User: The target is YjbR protein from Clostridia, possibly just one domain of it.

Target sequence: MKTEDIKAYCQSKNRAYEDHPFGDIPVCYKLNGKIFAQIYPLEEDRKITLKCSRDAGDFYRQVYPGIVVRGYHCPPVQQPFWNTVYHDRLPDEELLNMIDHAYEQVLHSFSRKVQKELETEPSETEEEECSDLEKKKRKKN

Starting minibinder: MKEYFKDPELNELARELIEKYKEKAETDPEYKMMLYLLQQGIEYDDIEEAKRIMRETIKELDEQ

Predicted complex (target, then binder):
């Protein structure tokens, strides 16, 4: 899967956005301030570092030895929760599943209130008045 | 700051590790990444293991 396709997929995640907190490389994708993907688009060493659960991360490294490895440049205490993926040697569908997983891990790391806010898209139709009947009112006039 | 963890010692270790990474990040951009990821959150199944790893990391940073 080419770098531009990977970027487009990360960008397609609800409320995901690109950021460059560390310079040109890696290209980071974030949800509400937290990174879920770090893209290294170097032609001779293309890879992506992805958030994961401990168990899923262990599983991916066992199934794809040498292709999925422990995450790069993360603090030792977080090492179980980041994998680096050499995605050129991986089926595209598996890469997309790993990106989905990374996004979900970051999403579920927020409080349930924040998760609901992130999953509710900002509506132009004035939100949702079909969401709550007893609402609180919100009126500003 | 007070929202790191319920455990007081883990909060202390997290604050100390953050401070060490901030010092390194002034001259080493890879520590900017480590600092960002650490502040993003720490997930654990075993709090005593987390404390042990963090103590060891702090010790290694002091030896640099």
């Amino acid at each position: 899967m080419k770098t531009e396709d990977i970027k487009a997929y990360c960008q397609s995640k609800n409320r995901a956005y690109e950021d460059h907190p560390f310079g040109d490389i890696p290209v980071c994708y974030k949800l509400n301030g937290k990174i879920f993907a770090q893209i290294y688009p170097l032609e001779e060493d293309r890879k992506i570092t992805l958030k994961c659960s401990r168990d899923a991360g262990d599983f991916y490294r066992q199934v794809y030895p040498g292709i999925v490895v422990r995450g790069y440049h993360c603090p030792p205490v977080q090492q179980p929760f980041w994998n680096t993926v050499y995605h050129d040697r991986l089926p595209d569908e598996e890469l997309l599943n790993m990106i989905d997983h990374a996004y979900e891990q970051v999403l579920h790391s927020f409080s349930r209130k924040v998760q609901k806010e992130l999953e509710t898209e900002p509506s132009e139709t004035e939100e949702e008045e079909c969401s709550d009947l007893e609402k609180k009112k919100r009126k500003k006039n | 700051m007070k929202e790191y963890f319920k455990d007081p010692e883990l909060n202390e270790l997290a604050r100390e590790l953050i401070e060490k990474y901030k010092e390194k990040a002034e001259t080493d951009p890879e520590y900017k990444m480590m600092l960002y990821l650490l502040q993003q959150g720490i997930e654990y199944d075993d709090i005593e293991e987390a404390k042990r790893i963090m103590r060891e990391t702090i010790k290694e940073l002091d030896e640099q």

Reply: All structures and changes in binding here come from computation, not measurement.

User: Binder M33 rests against target F22, P26 and H73, while I47 has no steady contact. Does M33->Q with I47->V hurt binding?

Reply: No, predicted binding is essentially unchanged, so neither mutation is kept. Q33 retains those contacts and adds hydrogen bonds to target Q38 and Y40; V47 stays uninvolved. The cost of shedding water from the amide may offset the new bonds.

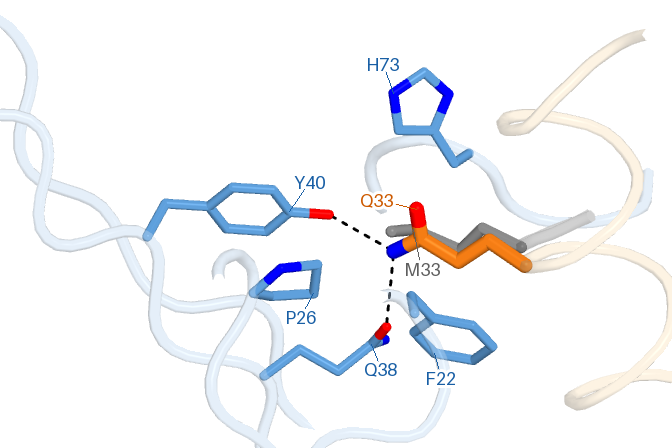
M33->Q near target F22, P26, Q38, Y40 and H73, with the old side chain gray, the new orange and the target blue. These views use one predicted model apiece and draw its polar contacts as dashes; the text counts only contacts that most of the models share.

User: Binder Y36 touches target F22 and I35 and hydrogen-bonds to K30 and G33's backbone. Binder L37 meets target C74, P75 and W82, with a backbone hydrogen bond to Q78. What happens with Y36->F and L37->W?

Reply: Predicted binding deteriorates. F36 adds target P21 and W37 adds Q38, but both positions lose their hydrogen bonds, as does binder Q40 with I35's backbone. The missing hydroxyl, the bulky indole or both could be responsible.

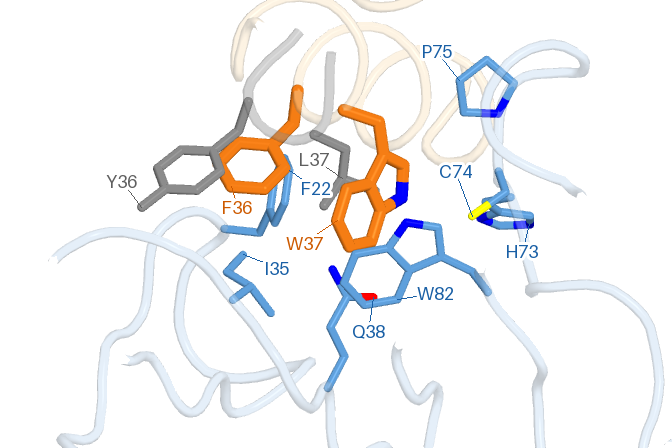
Y36->F and L37->W near target F22, I35, Q38, P75 and W82.

User: Binder E30 hydrogen-bonds to target H73, which M33 also touches. True or false: with E30->R and M33->G, the design binds less well than the best design so far.

Reply: True, it is predicted to bind less well. R30 touches H73 without the bond, and G33 only grazes target F22. Glycine removes a hydrophobic side chain and tends to loosen helices, though arginine may share the blame.

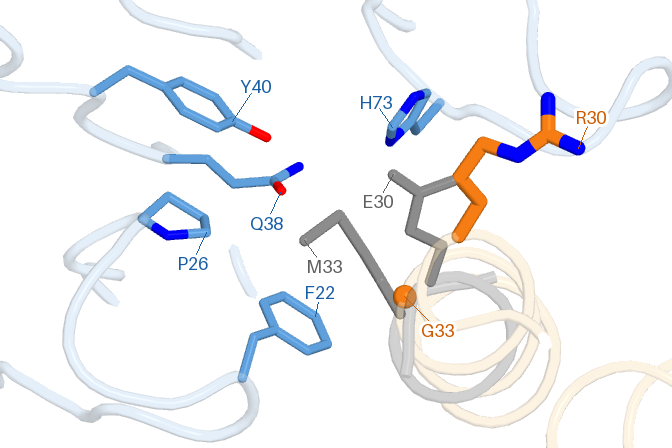
E30->R and M33->G near target F22, P26 and H73.

User: Binder Y36 bonds to target K30 and G33, and A50 only brushes target V77. Does Y36->H with A50->L hurt?

Reply: Yes, it hurts predicted binding. H36 touches target P21, F22 and I35 but, like phenylalanine, makes neither hydrogen bond. L50 reaches V77 while binder M54 loses it, so that contact may merely be traded.

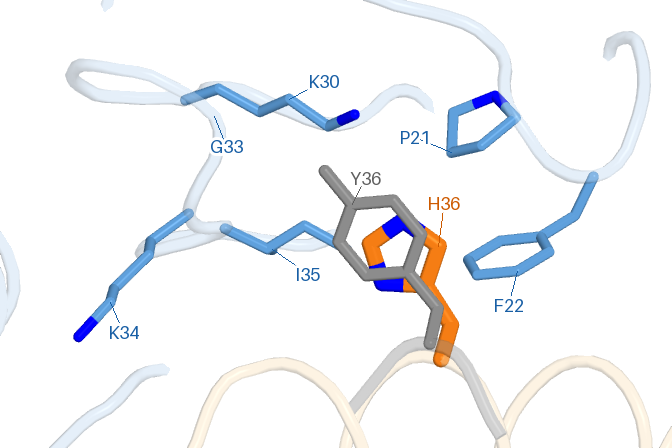
Y36->H near target P21, F22, K30, G33 and I35.

User: Binder L38 skims target P75, V77 and Q78, and I53 lies against P76 and V77. What happens with L38->M and I53->A?

Reply: Binding probably deteriorates. M38 settles onto P75 and V77, but A53 keeps only V77. Uncovering the hydrophobic ring of P76 may cost more than methionine adds.

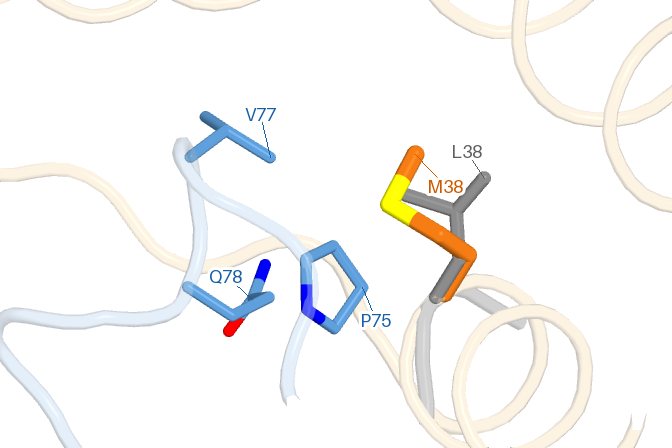
L38->M near target P75, V77 and Q78.

User: True or false: L38->V alone, at that same lightly touching position, weakens binding.

Reply: False; it is predicted to bind about as well, and leucine stays. V38 contacts target P75. This apparent tolerance hints that I53->A caused the previous loss, without proving it.

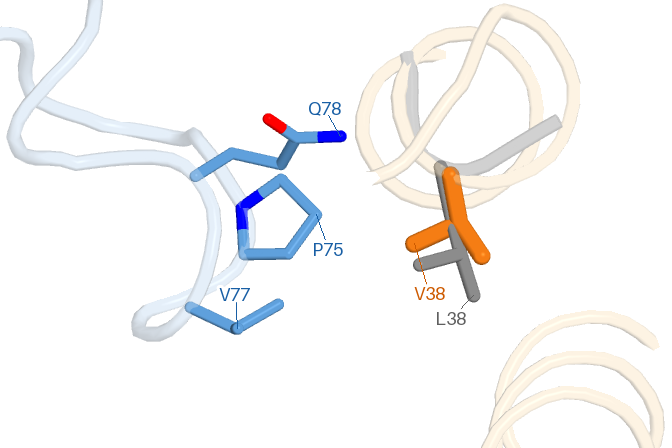
L38->V near target P75, V77 and Q78.

User: Binder K32 grazes target P21 and F22. Does K32->M hurt?

Reply: No, computed binding is essentially unchanged, and the mutation is dropped. M32 only brushes F22, probably too little contact to reward a hydrophobic side chain.

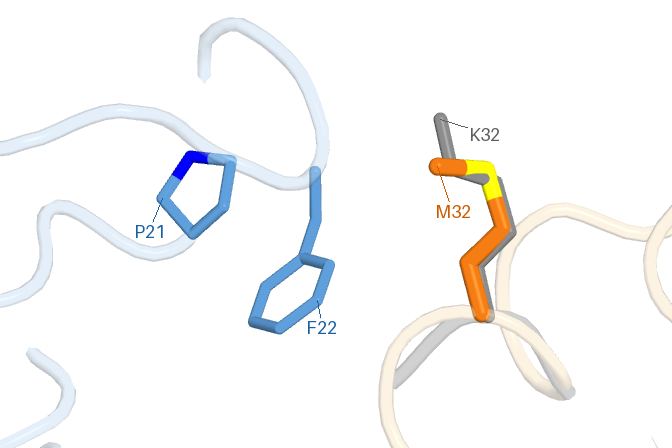
K32->M near target P21 and F22.

User: Binder E30 bonds to target H73, and Y36 to target K30 and G33. What happens with E30->L and Y36->W?

Reply: Predicted binding deteriorates sharply. The binder cannot be placed reliably, so the new contacts are unknown. Every replacement of Y36 so far removes its hydroxyl and fares worse, but each comes with a second mutation.

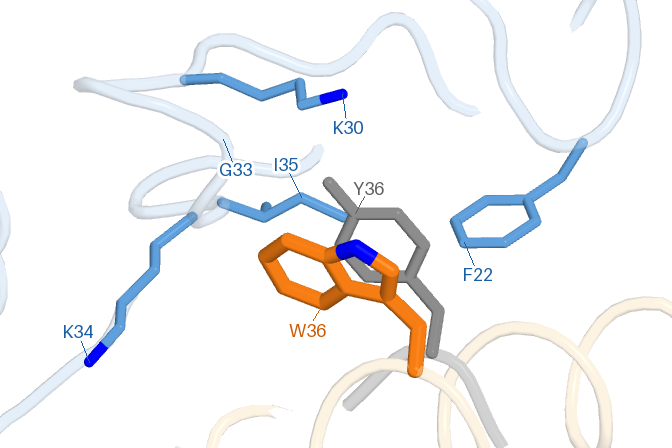
Y36->W, overlaid on the earlier pose, near target F22, K30, G33 and I35.

User: Binder D28 has no steady contact. Binder Q40 touches target K34 and I35, with a hydrogen bond to each. True or false: D28->S with Q40->E weakens binding.

Reply: False; predicted binding improves, and this becomes the best design so far. S28 makes no steady contact either. E40 still touches both residues, keeping only the bond to I35's backbone. Binder D45 gains target F81, while E30 loses its bond to H73. A negative charge may suit the nearby target lysines, but E40 shows no salt bridge and neither mutation is tested alone.

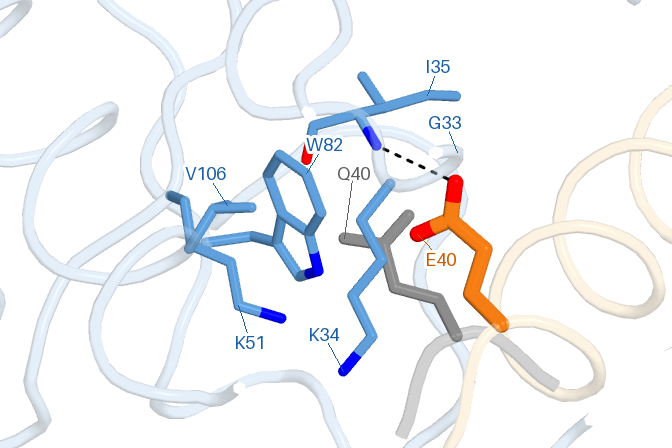
Q40->E near target K34, I35 and K51.

User: Binder K2 has no steady contact with the target. Does adding K2->Q hurt?

Reply: No, predicted binding holds level, and K2 stays. Q2 is equally uninvolved, which probably explains it.

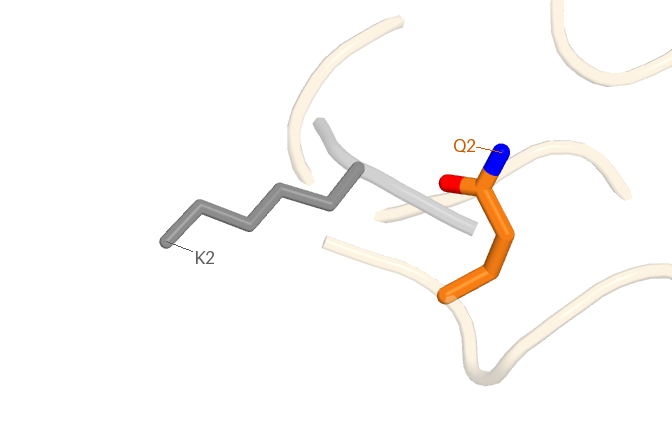
K2->Q, with the old binder overlaid on the new pose and no target residue close enough to draw.

User: Binder E43 now forms salt bridges with target K34 and K51. What happens with E43->D?

Reply: Binding probably improves, making this the best design so far. The shorter D43 gives up both bridges and just grazes target S109. The pose shifts: binder I42 leaves target V77 for K51, Q78 and F81, while binder Y21 loses P75 and G41 loses its backbone bond to Q78. The gain plausibly comes from this reseated loop more than from aspartate's own contacts.

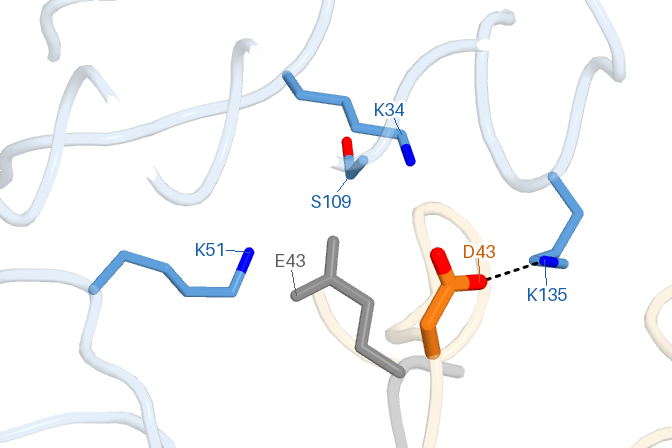
E43->D near target K34, K51 and S109.

User: Binder Y4 makes no lasting contact. True or false: with Y4->Q, the design binds less well.

Reply: False; it is expected to bind about equally, and Y4 stays. Q4 finds no steady partner, so this end of the binder seems to contribute little.

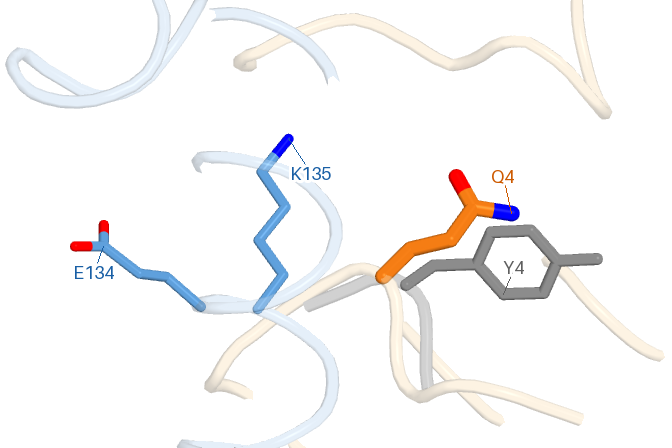
Y4->Q near target E134 and K135.

User: Binder I42 sits against target K51, Q78 and F81. Does I42->V hurt?

Reply: Yes, predicted binding is far worse. V42 touches V77 and Q78 instead, and the earlier contacts of binder Y21 and G41 return. Binder Y44 loses Q78, and E49 loses its salt bridge to target R54. Isoleucine's extra carbon seems necessary to hold the loop in its new seat.

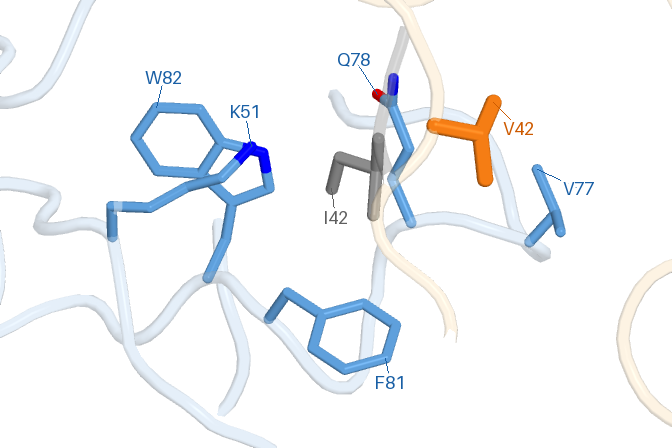
I42->V near target K51, V77, Q78 and F81.

User: Binder M34 touches target C74 and P75. Binder E40 touches target K34 and bonds to I35's backbone. What happens with M34->I and E40->W?

Reply: Predicted binding falls steeply. I34 adds target H73, while W40 lies on target G33 and K34 without the hydrogen bond. The pose shifts, and binder I42 leaves K51, Q78 and F81 for V77. A bulky, uncharged indole may unseat the loop, although the branched I34 could also contribute.

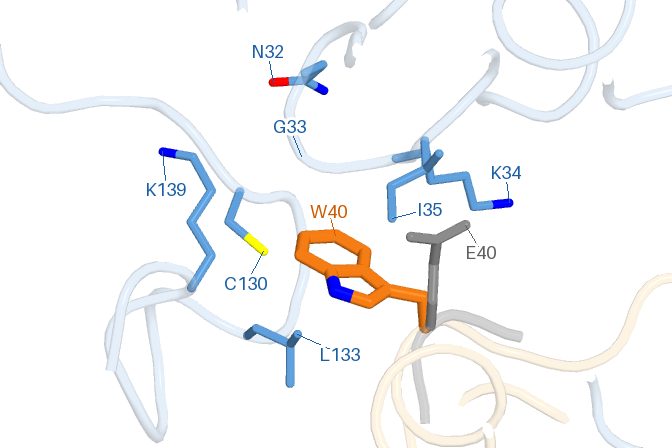
E40->W near target G33, K34 and I35.

User: Binder D45 touches target F81 and forms a salt bridge with R54. True or false: D45->N weakens binding.

Reply: True, and the predicted loss is large. N45 scarcely reaches R54, binder I42 loses K51 and F81, and Y44 loses Q78. Asparagine is nearly the same size but neutral, so the charge probably anchors the loop.

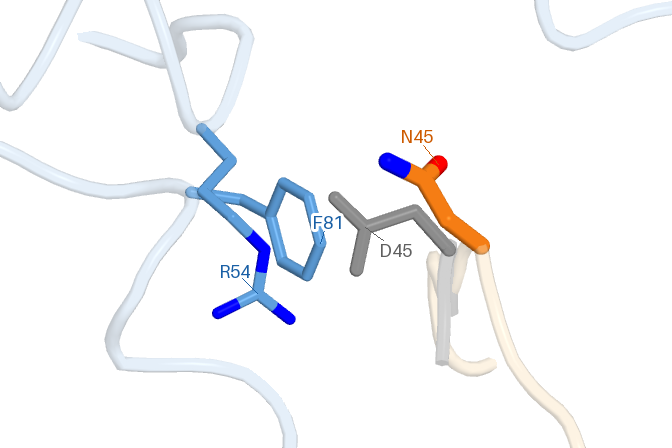
D45->N near target R54 and F81.

User: Binder E30 now touches target H73 without a hydrogen bond. Does E30->D hurt?

Reply: No, predicted binding is essentially unchanged, so E30 stays. D30 hydrogen-bonds to H73 and binder Y21 regains target P75, but L37 loses W82. These changes may cancel out.

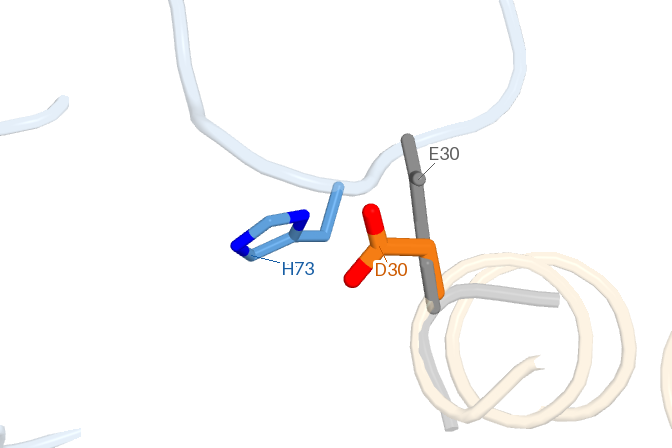
E30->D near target H73.

User: Which design is best overall, and what does this target want?

Reply: The best carries D28->S, Q40->E and E43->D. It has a confidently modelled interface and is predicted to bind far better than the start.

Its sequence is: MKEYFKDPELNELARELIEKYKEKAETSPEYKMMLYLLQEGIDYDDIEEAKRIMRETIKELDEQ

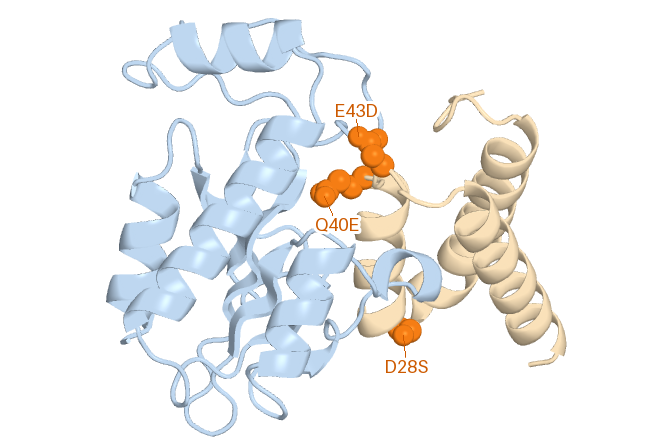
The final complex, with the target pale blue, the binder pale orange and the mutated side chains as orange spheres.

The clearest preferences lie in the binder's loop. The predictions favor isoleucine at 42 against target K51, Q78 and F81, and a negative charge at 45 facing R54. They also favor aspartate over glutamate at 43, despite the lost salt bridges. Binder Y44 and E49 support this arrangement through target F81 and R54.

In the helices, where the evidence comes from paired mutations, they favor Y36 with its hydroxyl toward target K30, and E40 beside target K34 and I35. Medium-sized hydrophobic residues at binder 34, 37 and 53 cover the target's C74 to V77 stretch. Position 33 appears to need a substantial side chain, methionine or glutamine, against F22, P26 and H73.

The predictions argue against shortening I42 or neutralizing D45 and, less certainly, against replacing Y36, stripping down 33 or 53, or putting tryptophan at 37 or 40. Positions 2, 4, 32 and 38 tolerate the mutations tried, and an extra hydrogen bond does not by itself improve predicted binding.